Side-chain swaps in a minibinder designed against a Streptomyces ricin B lectin domain

The target was a ricin B lectin domain-containing protein from Streptomyces sp. IMTB 2501, and the site spanned several strands and neighboring loops.

Target sequence: MKVAGVGIATLGLTLGLSATQASAANPYHWYIKNAASGKCLEIPGGHDENGAPAQQWTCNGGDNQKWTGTQRTYGDGTVGWLYTNDESGKCLEVADWSGSAGAALRVWDCHAGDNQWWDDVSYSTGFAMINDNSRLAADMPGSSQADGTQAVQWYPKIEGQTSTANQRWIFESAN

Starting binder, 79 residues: MSEEEYEELKKEVEEAIEEIEEISEGKKVSIKTLSGILYFYFKKKYKDDPEKMEMLIKVLEKLKEKHPEYAERMLKRLK

The structures and binding effects described here, however plausible, were computed and not measured. Initially, the binder's second helix lay against target Asp119, Ile130, Arg135, Leu136 and the loop around Pro156, while its first helix and following loop reached Thr78, Val121 to Tyr123, and Glu159. Each round made swaps in the binder and compared the result with the parent sequence, the best design up to then.

In round 1, Tyr41Leu lowered predicted binding. Tyr41, in the second helix, had rested on target Ile158 and Gln161. The variant could not be placed reliably, but leucine may have lacked the reach or polarity of a ring there.

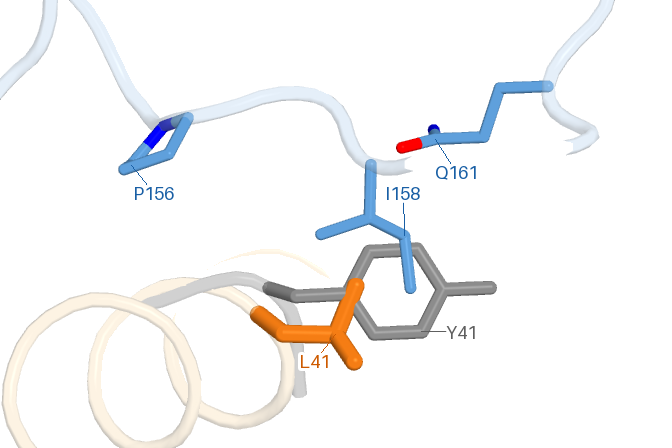
Tyr41Leu is shown near target Pro156, Ile158 and Gln161, with the old side chain gray, the new one orange and target residues blue. Here and below, any dashes link polar atoms that lie close in one sampled model; the discussion ignores those that don't recur across predictions.

In round 2, Thr33Trp seemed to leave predicted affinity lower. Thr33, also in the second helix, had hydrogen-bonded to target Asp119 and Arg135 and touched Ile130. The new pose was uncertain; a bulky indole probably could not replace a small hydroxyl-bearing group.

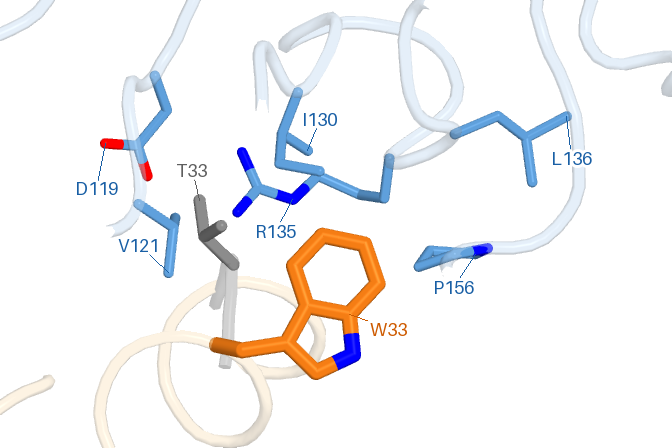
Thr33Trp is shown near target Asp119, Ile130 and Arg135.

In round 3, modeling suggested that Lys27Asn, Val29Trp and Thr33Tyr together loosened binding. Binder loop residues Lys27 and Val29 had met target Ser122 and Val121, respectively. Large rings may have crowded this strand, though no dependable pose showed it.

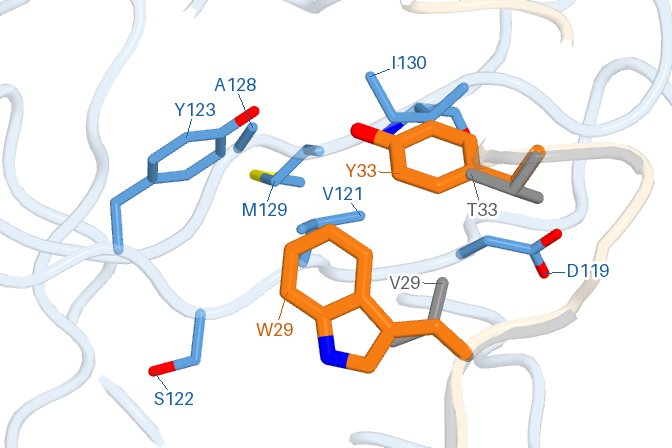
Thr33Tyr and Val29Trp, laid onto the parent's pose, are shown near target Asp119, Val121 and Ile130.

In round 4, the variant carrying Glu19Ile, Val29Leu and Thr33Val ranked below the parent sequence for predicted binding. Glu19, in the first helix, had touched target Glu159. Valine kept threonine's shape without its hydroxyl, a possible cost beside target Asp119, but the pose was unresolved and no swap could be singled out.

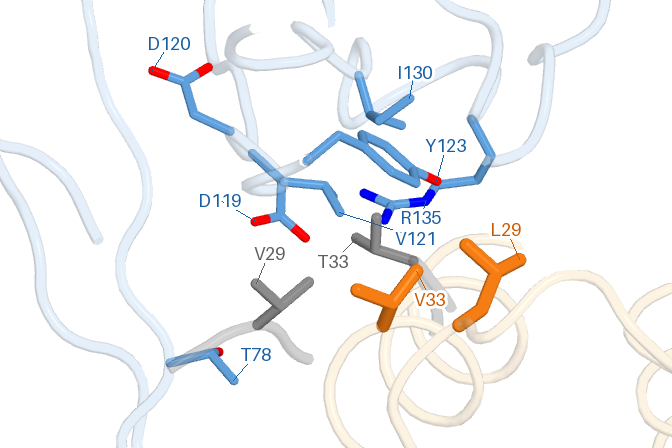
Thr33Val and Val29Leu are shown near target Asp119, Val121 and Ile130.

In round 5, predicted binding held about steady with Tyr41His, and the parent sequence was kept. Unlike leucine, histidine preserved a polar ring, which may have suited target Ile158 and Gln161, although its placement was doubtful.

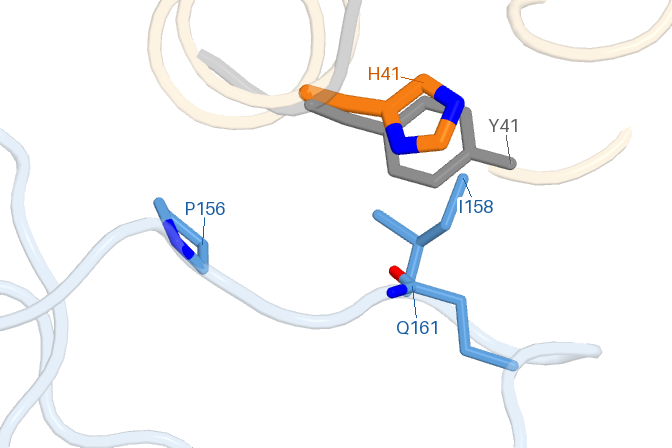
Tyr41His is shown near target Pro156, Ile158 and Gln161.

In round 6, Phe40Ile appeared to reduce computed affinity. Phe40, in the second helix, had lain against target Arg135, Leu136, Tyr155 and Pro156. No firm pose emerged; the shorter, branched isoleucine presumably gave up packing and offered no polar interaction in return.

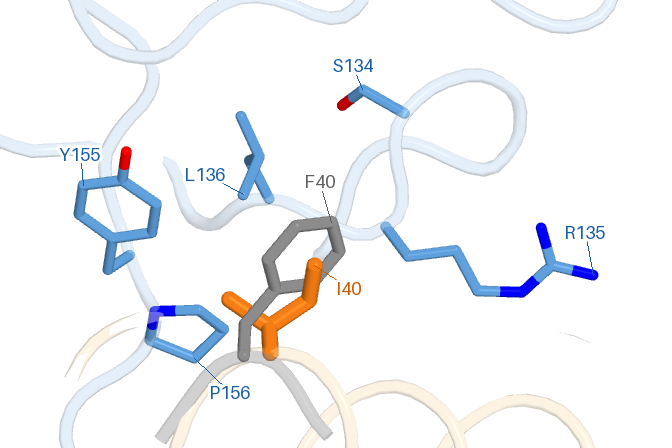
Phe40Ile is shown near target Arg135, Leu136, Tyr155 and Pro156.

In round 7, the modeled complex indicated that Phe40Gln, Lys47Gly and His67Tyr tightened binding, and all were carried forward. Gln40 left target Tyr155, kept contact with Arg135, Leu136 and Pro156, and hydrogen-bonded to the Ser134 backbone, a plausible use of its long arm and amide tip. Binder loop positions 47 and 67 had no persistent target contact before or after. Elsewhere, binder Leu34 met target Val121, and binder Thr33 lost its bond to Arg135. The gain could not be assigned to one swap.

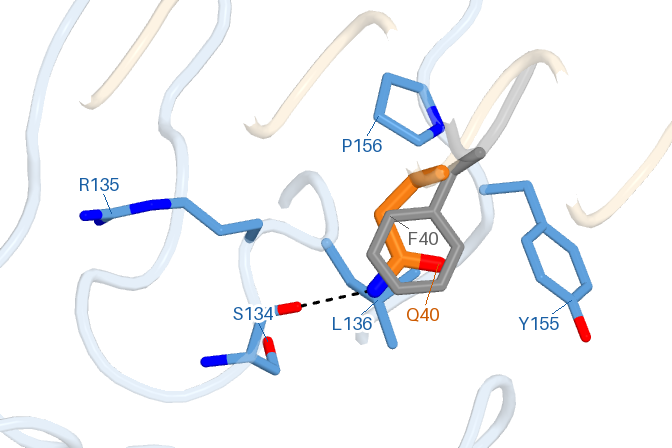
Phe40Gln is shown near target Ser134, Arg135, Leu136 and Pro156.

In round 8, the Thr33Phe, Tyr39His and Gln40Asn variant ranked far below the new parent sequence for predicted binding. Binder Tyr39 had made no lasting target contact. Phenylalanine could not hydrogen-bond to target Asp119, and asparagine may have been too short to reach Ser134, but the variant's position was unclear.

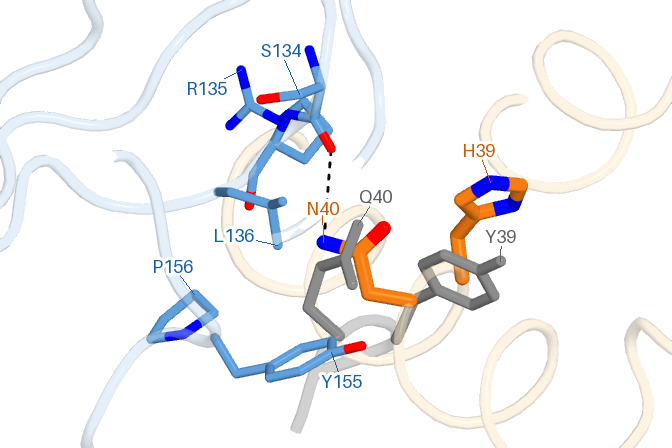
Gln40Asn and Tyr39His are shown near target Ser134, Arg135 and Tyr155.

In round 9, predicted binding fell with Ile23Lys. Ile23, in the first helix, had leaned on target Tyr123 and Glu159. Without a trustworthy pose, the likeliest reading was that a flexible, charged chain suited the tyrosine ring less well than a compact hydrophobic one.

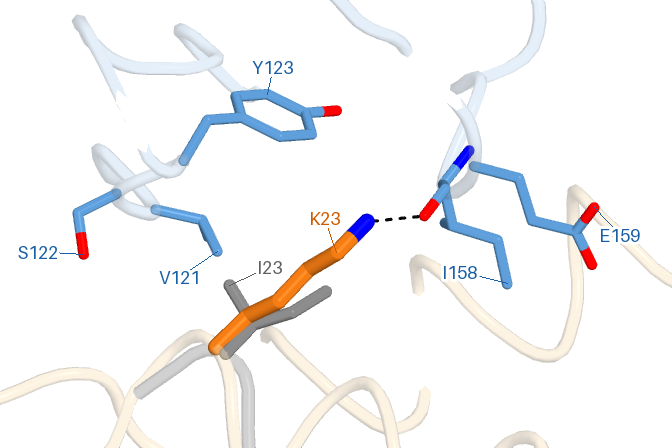
Ile23Lys is shown near target Tyr123, Ile158 and Glu159.

In round 10, Lys32Tyr, Thr33Asp and Gly36Ala seemed to leave predicted affinity far lower. In the second helix, Lys32 had formed a salt bridge with target Asp132 despite lying near the like-charged Arg135, which Gly36 grazed. Losing that bridge and putting a carboxylate near target Asp119 were both plausible costs, although the complex was poorly defined.

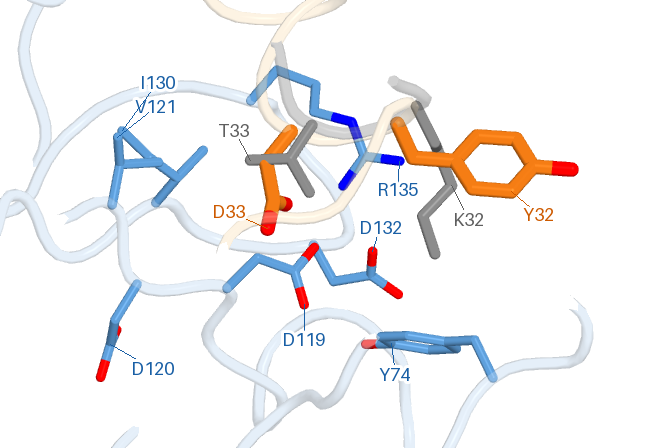
Lys32Tyr and Thr33Asp, laid onto the parent's pose, are shown near target Asp119, Asp132 and Arg135.

In round 11, modeling suggested that Glu19Arg, Lys27Asn and Ile37Asn greatly loosened binding. In the parent sequence, Glu19 had brushed target Glu159 and Gly160, Lys27 had hydrogen-bonded to Ser122, and Ile37, in the second helix, had sat against Ile130 and Pro156. A polar amide probably matched that nonpolar patch poorly, though no credible pose was obtained.

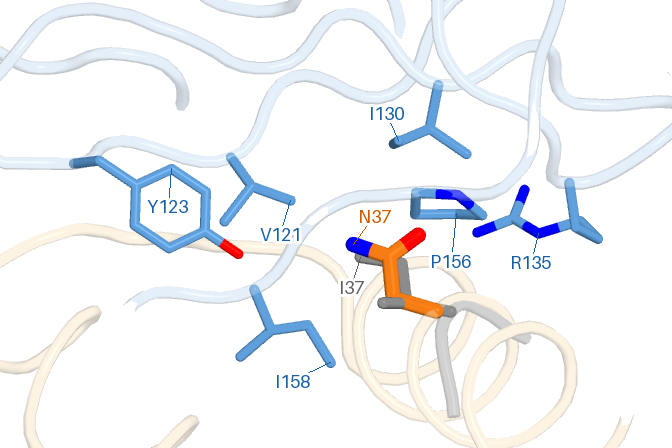
Ile37Asn is shown near target Ile130, Pro156 and Ile158.

In round 12, the Ile37Ser, Lys44Arg and Arg77Gln variant ranked far lower for predicted binding. Binder Lys44, in the second helix, had touched target Tyr155, and Arg77, in the fourth, had adjoined Arg135. The pose was again uncertain. Any relief of charge repulsion may have been outweighed by lost hydrophobic packing at position 37, though the swaps were not separated.

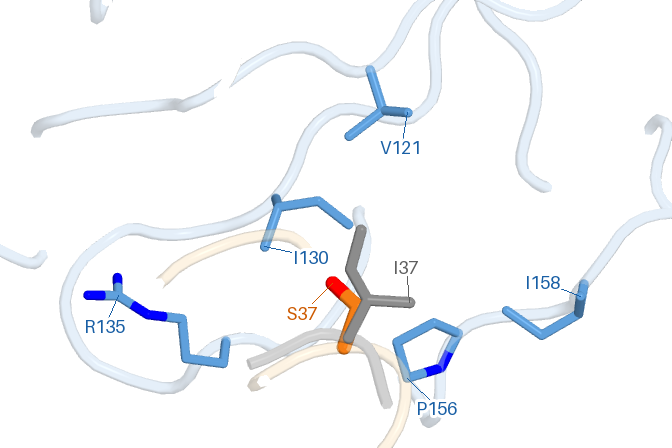
Ile37Ser is shown near target Ile130 and Pro156.

In round 13, predicted binding was far higher with Lys44Gly, which joined the parent sequence. Glycine only skimmed target Tyr155, where lysine had pressed against it. Binder Tyr41 gained a hydrogen bond to target Glu159, while binder Ile23 and Leu34 lost contact with Glu159 and Val121, respectively. Removing the long side chain may have let the helix settle closer to this target loop.

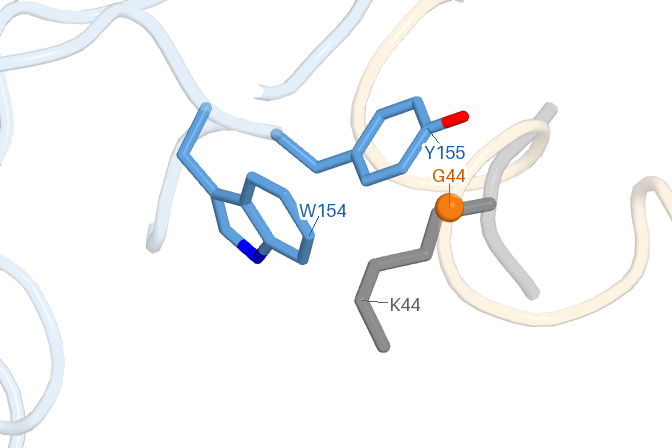
Lys44Gly is shown near target Trp154 and Tyr155.

In round 14, Ile23Lys, Lys43Leu and Val59Ala appeared to lower computed affinity. Lys23 kept contact with target Tyr123 and reached Glu159, while binder Tyr41 lost its bond to that glutamate, perhaps through competition. Binder position 43 skirted target Tyr155 either way, and position 59, in the third helix, had no stable target contact. The result agreed with round 9 without isolating the lysine.

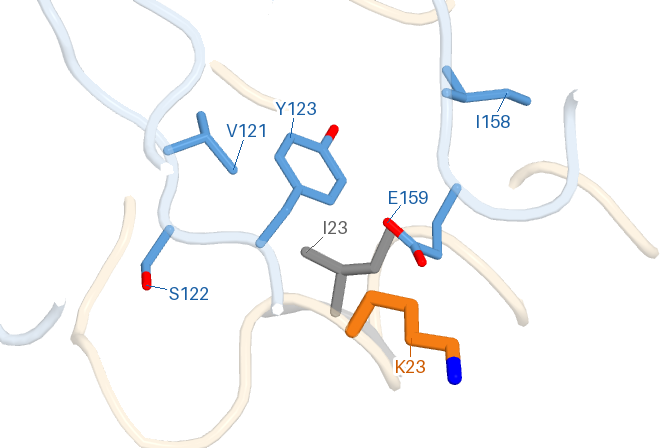
Ile23Lys is shown near target Tyr123, Ile158 and Glu159.

In round 15, the modeled complex indicated that Gln40Met loosened binding. Methionine still lay against target Arg135, Leu136 and Pro156 but lost the bond to the Ser134 backbone, and binder Thr33 slipped off Ile130. Since the side chains were similar in length, this suggested that the amide itself mattered.

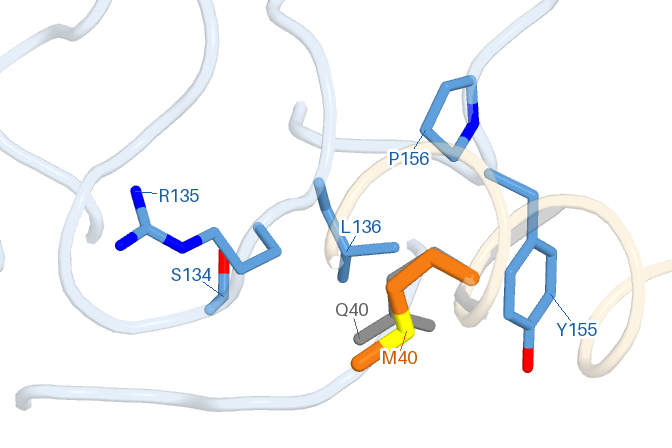
Gln40Met is shown near target Ser134, Arg135, Leu136 and Pro156.

The best design came from round 13 and carried Phe40Gln, Lys44Gly, Lys47Gly and His67Tyr. Its predicted binding was far better than that of the start, and its interface was modeled with confidence.

Final binder: MSEEEYEELKKEVEEAIEEIEEISEGKKVSIKTLSGILYQYFKGKYGDDPEKMEMLIKVLEKLKEKYPEYAERMLKRLK

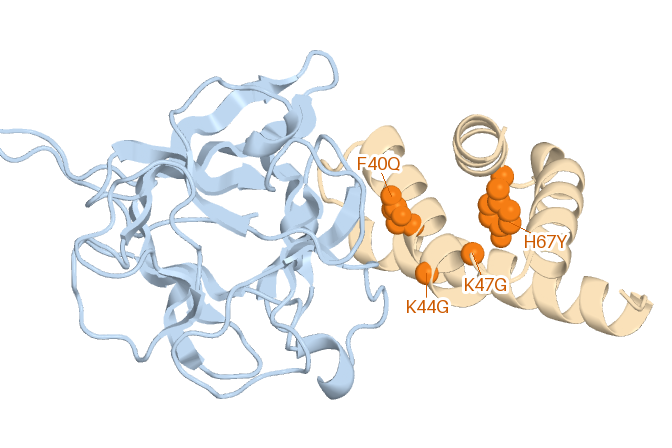
The whole final complex is shown with the target pale blue, the binder pale orange and side chains differing from the start as orange spheres.

Overall, the predictions favored an interface carried by the binder's second helix: a small hydroxyl-bearing residue at 33 for target Asp119, a hydrophobic one at 37 for Ile130 and Pro156, glutamine at 40 for the Ser134 backbone, a polar ring at 41 for Ile158 and Glu159, and glycine at 44 beside Tyr155. Isoleucine at binder position 23 supported it against target Tyr123. They disfavored lysine at 23 or 44, tryptophan at 33, isoleucine or methionine at 40, and leucine at 41. Other replacements at 33 and polar residues at 37 also looked best avoided, although these were tested only in combination.